# Side-chain preferences of a nanobody against mouse fetuin-A

A glycine in a short loop between two strands marks the site studied here, a surface on the cystatin fetuin-A-type domain of mouse alpha-2-HS-glycoprotein. Having no side chain, it leaves its backbone open to a partner. Structures and outcomes alike were computed, with a predictive model, not an experiment, ranking each interface.

Target sequence: KLCPRCPLLTPFNDTNVVHTVNTALAAFNTQNNGTYFKLVEISRAQNVPLPVSTLVEFVIAATDCTAKEVTDPAKCNLLAEKQHGFCKANLMHNLGGEEVSVACKLF

Starting nanobody (VHH): QVQLQESGGGLVQPGGSLRLSCAASGFTFFHYAMSWVRQAPEKGLEWVSTIALYGHYTYYKDSVKGRFTVSRDNAKNTLYLQMNSLKPEDAAQYYCARLNVQRVRFDTSSIDLRGQGTQVTVSS

Modelled complex:
């Protein structure tokens, strides 16, 4: 049973959730000059009404690609003893656009 | 070298159609939301349309909704704008624009790279 005062959790296949994860990961990889990271799994997702936004938590892992060389992420393979990361991201919607913030911890 | 190259402009009659293309090179195209913007003589740059990284969200200026369709082919690094039911007020230089990865605005304030443009002329 969900908390009566909490925002409902959003299914991981929700279009906004997928968009938020993709946007956050693209932002992280664009800023990262080293290894290209791929999504492993989404661990939490929720749409929030005030301010209108989508919050996601997800796990990423290092691949055999470098961030500057990726043209097709499907061709990047996860490394056997790969560095993992846990990311929290928020995609906020407002009248004239959207803005994503992402913070990842690598281990 | 990072580049955007537009093509497909031309002369059409009112009610006609054109399809614009924009070829991207030198950067990872699928990381970026993209926009079409336009500029008529003696006017400022005007936002027309925006498309998300994988094409699942599209946004349009009110005056072009239902007439214009933005799309992208990430395998070909190409952005498209299908323009139907063209009006004289649509005549302008059209530019392909790459947007900031973290901040996307439905105006011209989040553009970080723009092409040279392609001319669309509408006359009877």
């Amino acid at each position: 049973k969900l908390c009566p005062r909490c925002p409902l959790l959003t299914p991981f296949n929700d279009t906004n959730v997928v968009h938020t994860v993709n946007t956050a990961l693209a932002a992280f990889n664009t800023q990262n000059n080293g290894t290209y990271f791929k999504l492993v799994e989404i661990s939490r997702a929720q749409n929030v009404p005030l301010p209108v936004s989508t919050l996601v938590e997800f796990v990423i892992a290092a691949t055999d690609c470098t961030a500057k060389e990726v043209t097709d992420p499907a061709k990047c393979n996860l490394l056997a003893e790969k560095q993992h990361g846990f990311c929290k991201a928020n995609l906020m919607h407002n009248l004239g656009g959207e803005e994503v913030s992402v913070a990842c911890k690598l281990f | 070298q990072v580049q955007l190259q537009e093509s497909g402009g031309g002369l059409v009659q009112p009610g006609g159609s054109l399809r614009l293309s924009c070829a991207a090179s030198g950067f990872t195209f699928f990381h970026y939301a993209m926009s079409w913007v336009r500029q008529a003589p003696e006017k400022g740059l005007e936002w027309v349309s925006t498309i998300a990284l994988y094409g699942h969200y599209t946004y349009y200026k009110d005056s072009v909704k239902g007439r214009f369709t933005v799309s992208r082919d990430n395998a070909k690094n190409t952005l498209y704008l299908q323009m139907n039911s063209l009006k004289p007020e649509d005549a302008a230089q059209y530019y392909c624009a790459r947007l900031n990865v973290q901040r996307v605005r439905f105006d011209t304030s989040s553009i970080d790279l723009r092409g040279q443009g392609t001319q669309v002329t509408v006359s009877s």

Numbering runs sequentially along each chain and follows no antibody scheme. In the starting complex, the nanobody's third complementarity-determining loop (CDR3) formed backbone hydrogen bonds with that glycine, Gly96, and with target Glu98 and Val100. CDR2 met the target's helical surface from Thr15 to Asn22, while CDR1 reached target Ala26, Thr30 and the stretch from Val70 to Pro73. Each variant was made from, and compared with, the best nanobody so far, called the working design.

## CDR1 beside target Pro73

Phe30Trp + Arg103Asn, in CDR1 and CDR3, ranked far lower than the start. Phe30 had rested against target Val70, Thr71 and Pro73, whereas tryptophan kept only Pro73, and binder His31 lost its hydrogen bond to target Thr30. Position 103 only grazed target Glu98 and Glu99 in either form. The larger ring may have fitted poorly, but removing a positive charge near two glutamates could also have mattered.

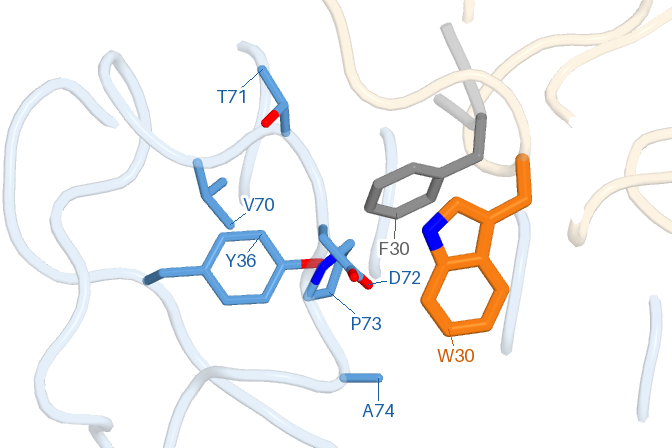
Phe30Trp beside target Val70, Thr71 and Pro73, with the old side chain gray, the new one orange and target residues blue. Each close-up shows one of several predicted models, with close polar atoms joined by dashes; the description keeps to bonds found in a majority of the models.

## CDR3 at the glycine loop

Phe106Tyr, in CDR3, ranked slightly higher and became the working design. Tyrosine preserved the backbone hydrogen bond to target Gly96 and the packing against Gly96 and Gly97, and it also reached Leu95. Glycines let a flat ring lie close to the main chain, which plausibly suited both aromatic residues.

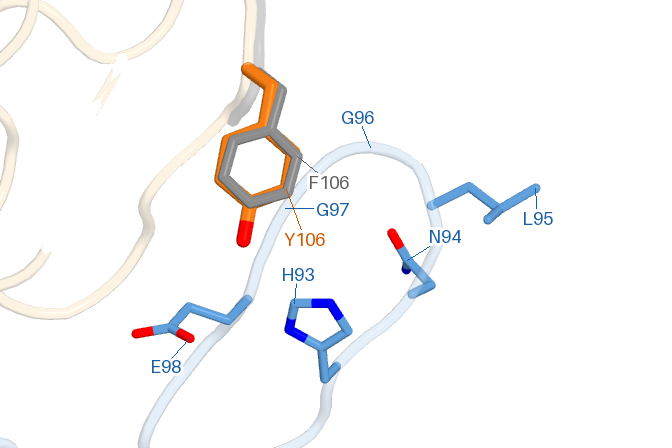
Phe106Tyr with the target segment from His93 to Glu98.

Tyr106His left the ranking about level, so tyrosine stayed. The smaller ring gave up target Leu95 but held both glycines and the backbone bond, while binder Arg105 exchanged its hydrogen bond to target Gly96 for one to Asn94. Reaching Leu95 therefore seemed dispensable.

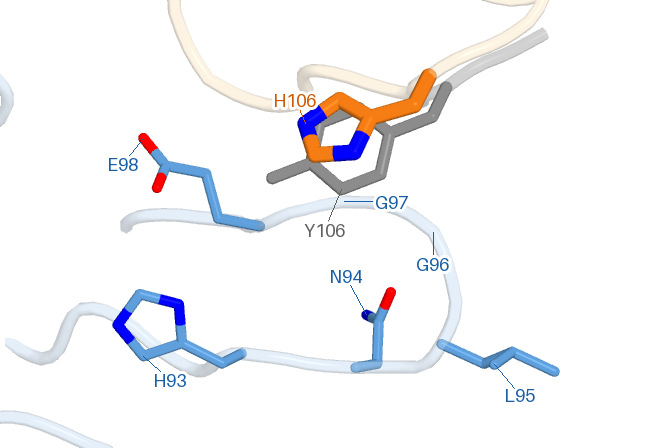
Tyr106His beside target Leu95, Gly96 and Gly97.

At the neighbouring position, Arg105Thr was expected to reduce affinity and was set aside. Arginine had lain against target Gly96 and hydrogen-bonded to its backbone. Threonine hardly reached the glycines, and binder Tyr106 lost contact with target Leu95. A side chain that branches close to the backbone may have been awkward in this part of CDR3.

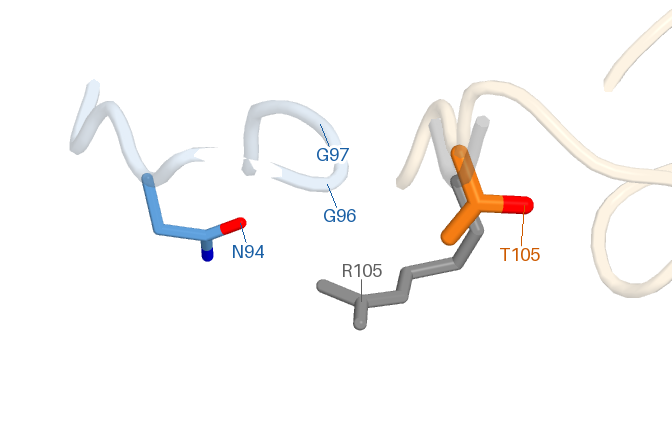
Arg105Thr near target Asn94, Gly96 and Gly97.

## The helical face

Tyr57Trp, in CDR2, made no appreciable difference to the ranking and was not kept. Both rings lay against target Thr15 and His19, but tryptophan replaced the hydrogen bond to Asn16 with simple packing. This end of the site appeared to accept either large aromatic residue.

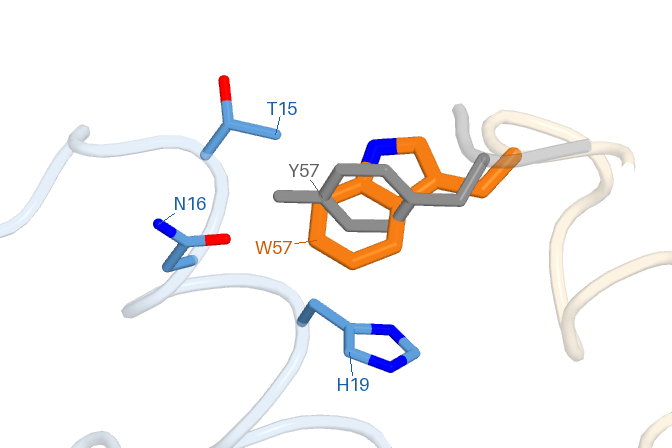
Tyr57Trp against target Thr15, Asn16 and His19.

The CDR1 variant His31Met was, by the model, about as likely to bind as the working design, which was retained. Histidine had touched target Ala26, and the flexible methionine extended this to Asn29, Thr30 and Tyr36. Binder Thr28, however, lost its hydrogen bond to the backbone of target Val70, which may have offset the broader packing.

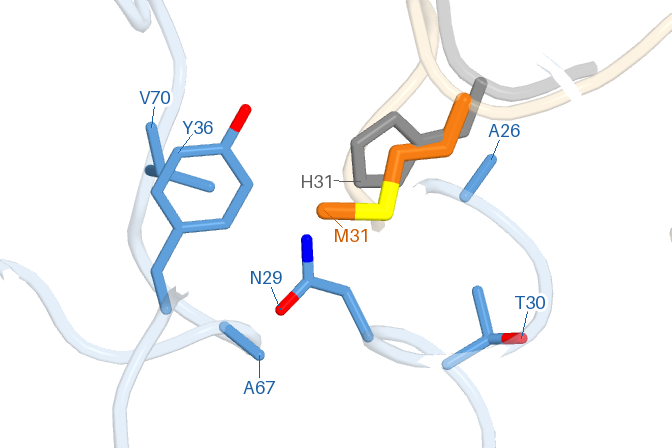
His31Met among target Ala26, Asn29, Thr30 and Tyr36.

Tyr32Gln, one residue further along CDR1, ranked lower and was dropped. Neither side chain did more than brush target Thr30, so direct contacts did not explain the result. Binder Gln102 also stopped packing against target Val100, and the aromatic ring may have helped indirectly by supporting the nanobody's loops.

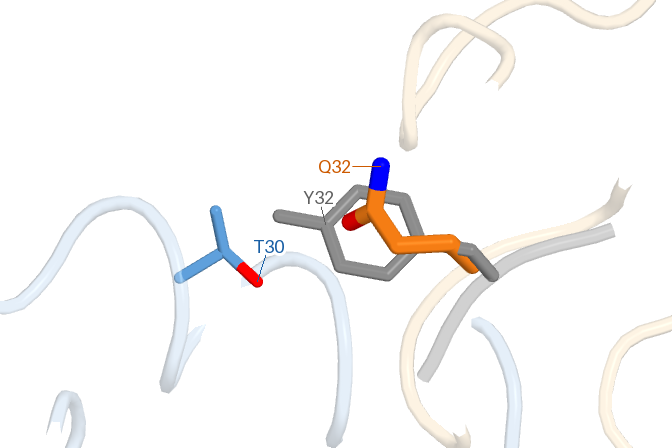
Tyr32Gln next to target Thr30.

Ala52Ser + Gln102Lys, in CDR2 and CDR3, ranked slightly higher, and both mutations were carried forward. Position 52 remained at the fringe of target His19. Lysine kept glutamine's packing and backbone bond with target Val100, and added contact with target Ala27 and a hydrogen bond to target Gln31. Its long chain and terminal amine seemed suited to bridging strand and helix, although the pair did not reveal which mutation helped.

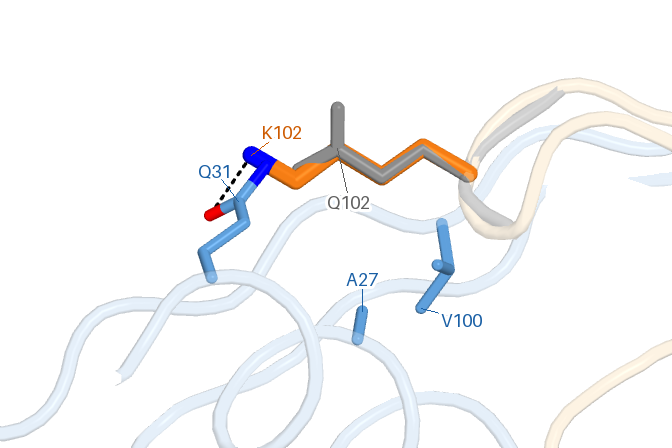
Gln102Lys with target Ala27, Gln31 and Val100.

Back in CDR1, His31Gln was expected to enhance affinity and entered the working design. Histidine had at this stage contacted target Ala26 and hydrogen-bonded to Thr30. Glutamine packed against both, and binder Tyr32 also settled against target Thr30, although binder Thr28 lost its bond to target Val70. A closer fit to the helix was possible, but methionine had made similar contacts without benefit, so the polar amide may have suited this surface better.

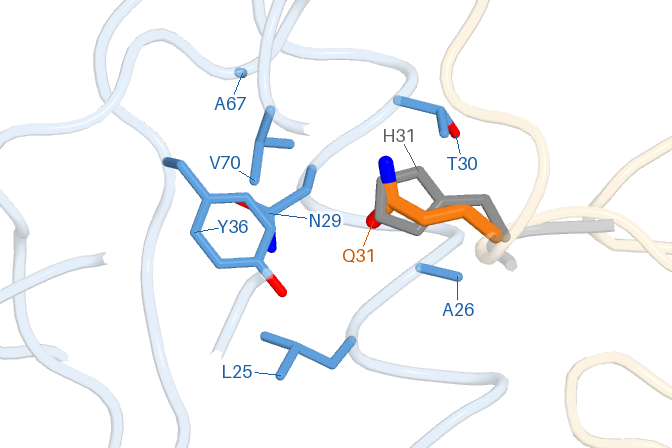
His31Gln near target Ala26, Asn29, Thr30 and Tyr36.

## CDR3 between helix and strand

Arg105Asn ranked about the same, and arginine was retained in CDR3. Like threonine earlier, asparagine gave up the hydrogen bond and packing with target Gly96 and only skimmed the glycines. Those losses alone thus could not account for threonine's lower rank, which may have reflected its shape or the different working design.

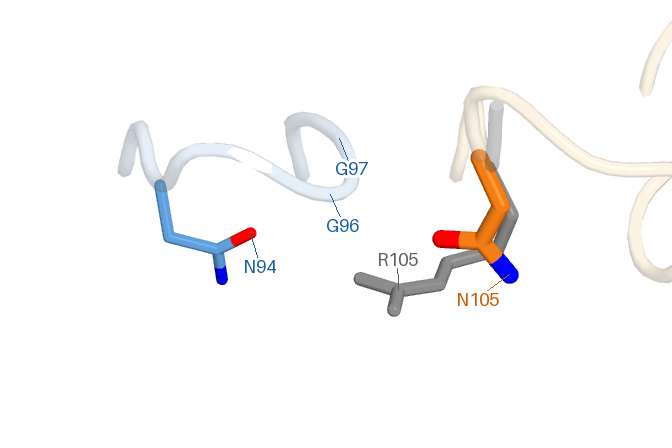
Arg105Asn beside target Asn94, Gly96 and Gly97.

With Leu53Tyr + Val101Phe, in CDR2 and CDR3, the nanobody was far less likely to bind, by the model, and the pair was discarded. Leu53 had contacted target Asn22, and Val101 had nestled against target Ala26, Ala27 and Thr30. The variant could not be placed reliably, leaving its contacts unknown. Crowding of the helix by bulky rings was a reasonable inference, though neither mutation was tested alone.

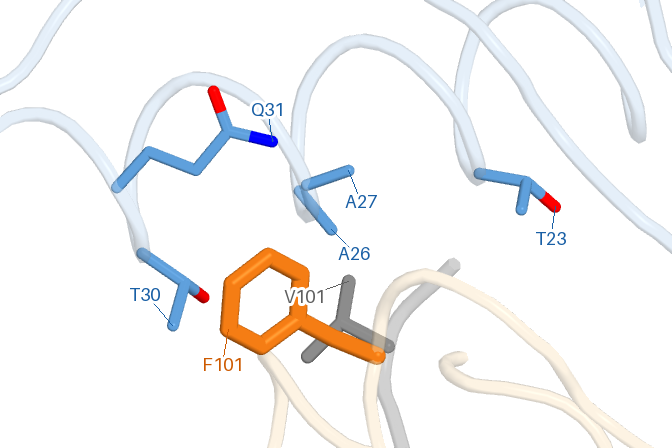
Val101Phe with target Thr23, Ala26, Ala27 and Thr30.

Val104Glu + Tyr106Thr, both in CDR3, ranked far lower and were not adopted. Val104 had paired with the backbone of target Glu98, while Tyr106 had bonded to Gly96 and covered His93, Leu95 and both glycines. No dependable binding arrangement emerged for the variant. A new negative charge near target Glu98 and Glu99, loss of the ring, or both could have disrupted the pairing.

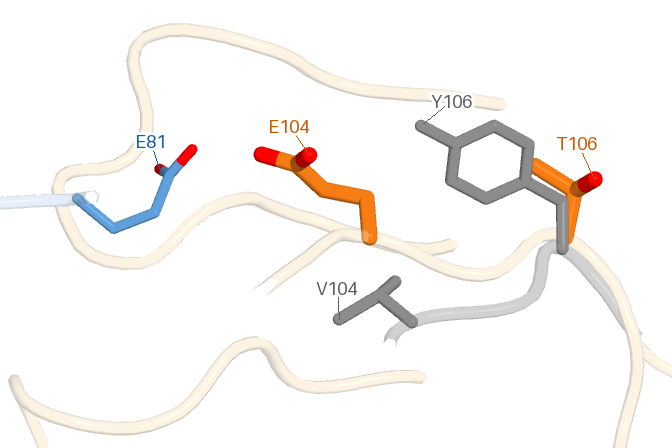
Val104Glu + Tyr106Thr with target Glu81, the old binder superimposed on the new pose.

## The flanking loops and the strand edge

Phe30Ile + Tyr54Thr, in CDR1 and CDR2, was expected to reduce affinity, leaving the working design unchanged. Phe30 had spanned target Tyr36, Val70, Thr71 and Pro73, but isoleucine reached only Pro73. Threonine at 54 largely withdrew from target Asn22, and binder Gln31 and Tyr32 both lost target Thr30. The reduced contact at position 30 echoed that of tryptophan and suggested a preference for phenylalanine's shape, although each case involved a second mutation.

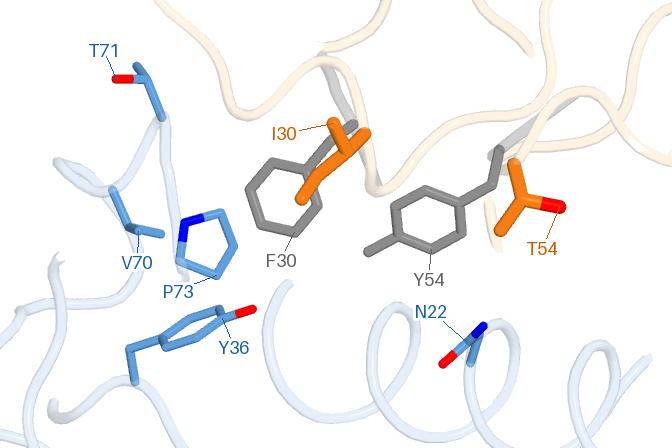
Phe30Ile + Tyr54Thr with target Asn22, Tyr36, Val70, Thr71 and Pro73.

The CDR3 reversion Lys102Gln had little effect on rank, and lysine stayed. Glutamine lost target Ala27 but preserved the packing and backbone bond with Val100, while binder Arg103 gained a salt bridge to target Glu99. The shared backbone pairing may have mattered more than the side chain, which cautioned against crediting lysine for the earlier gain.

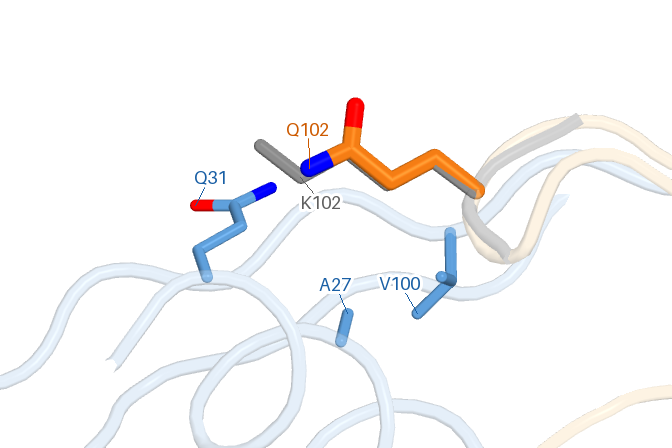
Lys102Gln near target Ala27, Gln31 and Val100.

Tyr106His, repeated in the updated CDR3, again ranked level and was not taken up. Histidine shed tyrosine's contacts with target His93 and Leu95 while keeping the glycines and the backbone bond to Gly96. This supported the view that a flat ring over the glycines met the main need here.

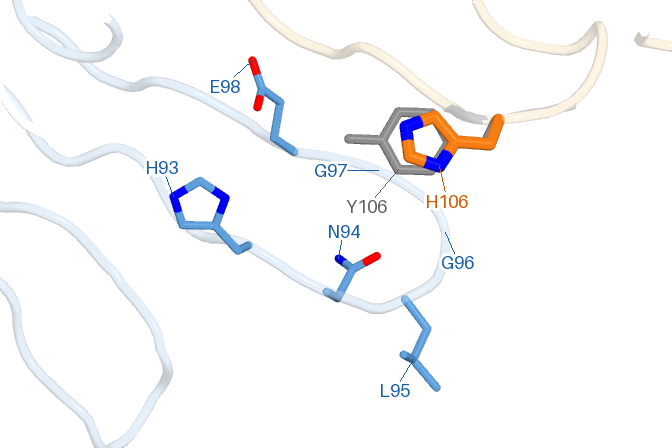
Tyr106His alongside target His93, Leu95, Gly96 and Gly97.

Predicted affinity was essentially unchanged by Thr28Gln in CDR1, so threonine remained. Where threonine had simply touched target Val70, the longer glutamine lay against Lys68 and Val70 and hydrogen-bonded to their backbones. Binder Val101 lost target Thr30, however, and binder Tyr106 lost target Leu95. These losses, or competition from water for the new bonds, may have cancelled any benefit.

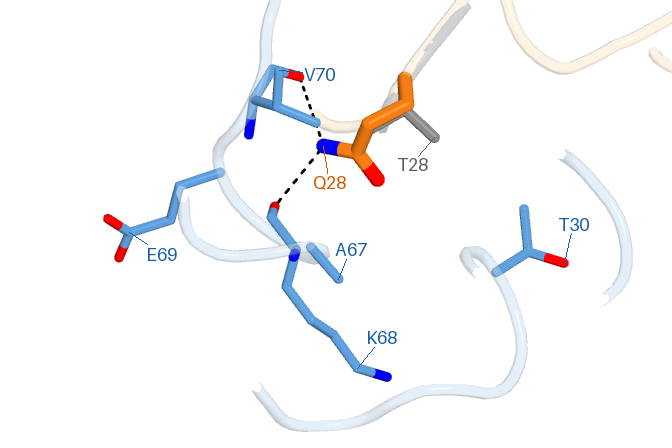
Thr28Gln beside the target loop from Ala67 to Val70.

## The middle of the helical face

Tyr54Ser, in CDR2, ranked on a par with the working design and did not replace it. Tyrosine had leaned on target Asn22, whereas serine made no persistent contact, and binder Leu53 picked up target Thr23. The ring appeared dispensable, pointing tentatively to position 30 as the source of the loss with Phe30Ile + Tyr54Thr.

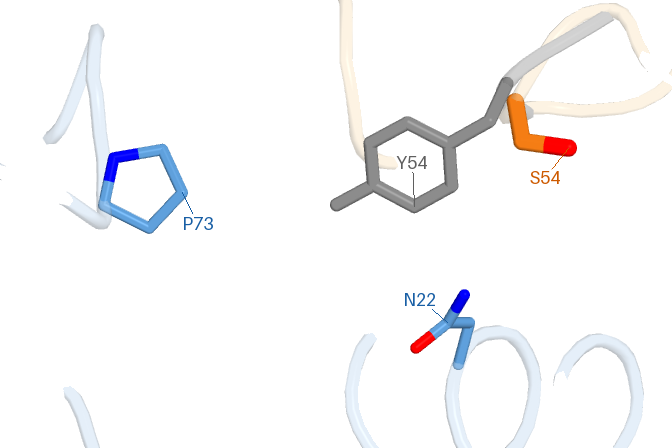
Tyr54Ser with target Asn22 and Pro73.

Leu53Thr + Val101Ser, in CDR2 and CDR3, made binding less likely, by the model, and was rejected. Threonine scarcely reached target Asn22, against which leucine had rested, and serine turned valine's packing with target Ala26, Ala27 and Thr30 into glancing contact with the helix. Smaller polar residues probably covered this surface less well, although their effects could not be separated.

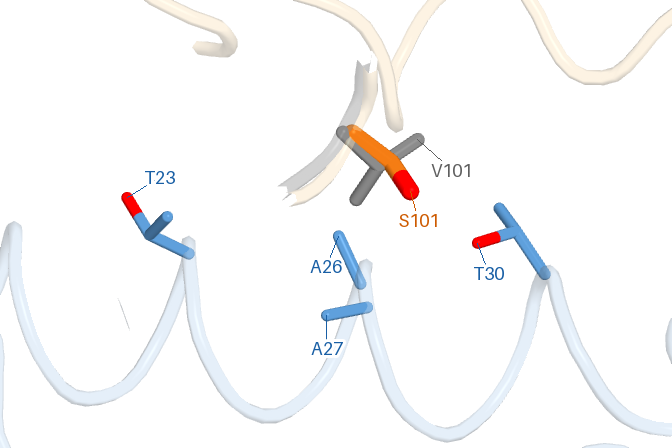
Val101Ser facing target Thr23, Ala26, Ala27 and Thr30.

## The interface as a whole

The best design carried His31Gln + Ala52Ser + Gln102Lys + Phe106Tyr. It ranked far higher than the start, and its interface was predicted with confidence.

Final sequence: QVQLQESGGGLVQPGGSLRLSCAASGFTFFQYAMSWVRQAPEKGLEWVSTISLYGHYTYYKDSVKGRFTVSRDNAKNTLYLQMNSLKPEDAAQYYCARLNVKRVRYDTSSIDLRGQGTQVTVSS

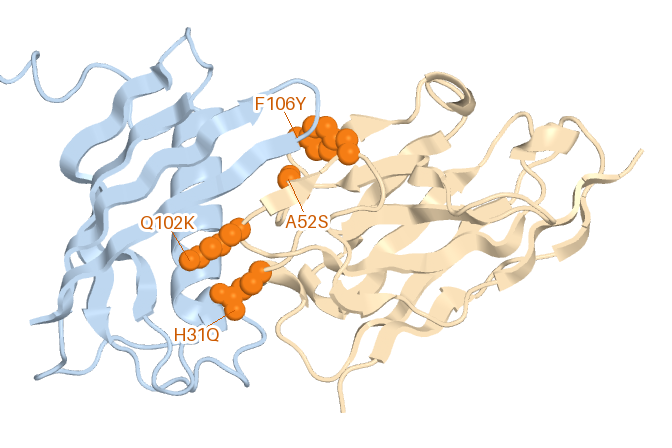
The final complex, with the target pale blue, the binder pale orange and side chains that differ from the start shown as orange spheres.

The predictions favored a CDR3 whose backbone at positions 102, 104 and 106 paired with target Val100, Glu98 and Gly96. Lysine or glutamine served at 102, valine was retained at 104, and arginine or asparagine was acceptable at 105. A ring suited position 106, with tyrosine slightly ahead of phenylalanine and histidine about equal to tyrosine.

Along the helical face, they favored glutamine at binder position 31, tyrosine at 32 and a large aromatic residue at 57. Paired mutations also suggested keeping phenylalanine at 30, against the target patch around Val70 and Pro73, and moderately sized aliphatic residues at 53 and 101.

The changes to avoid, by the model, were making binder positions 53 and 101 both aromatic or both small and polar, combining an acid at 104 with loss of the ring at 106, and placing glutamine at 32 or threonine at 105. Extra contacts from glutamine at 28 or methionine at 31 were not enough to raise predicted affinity.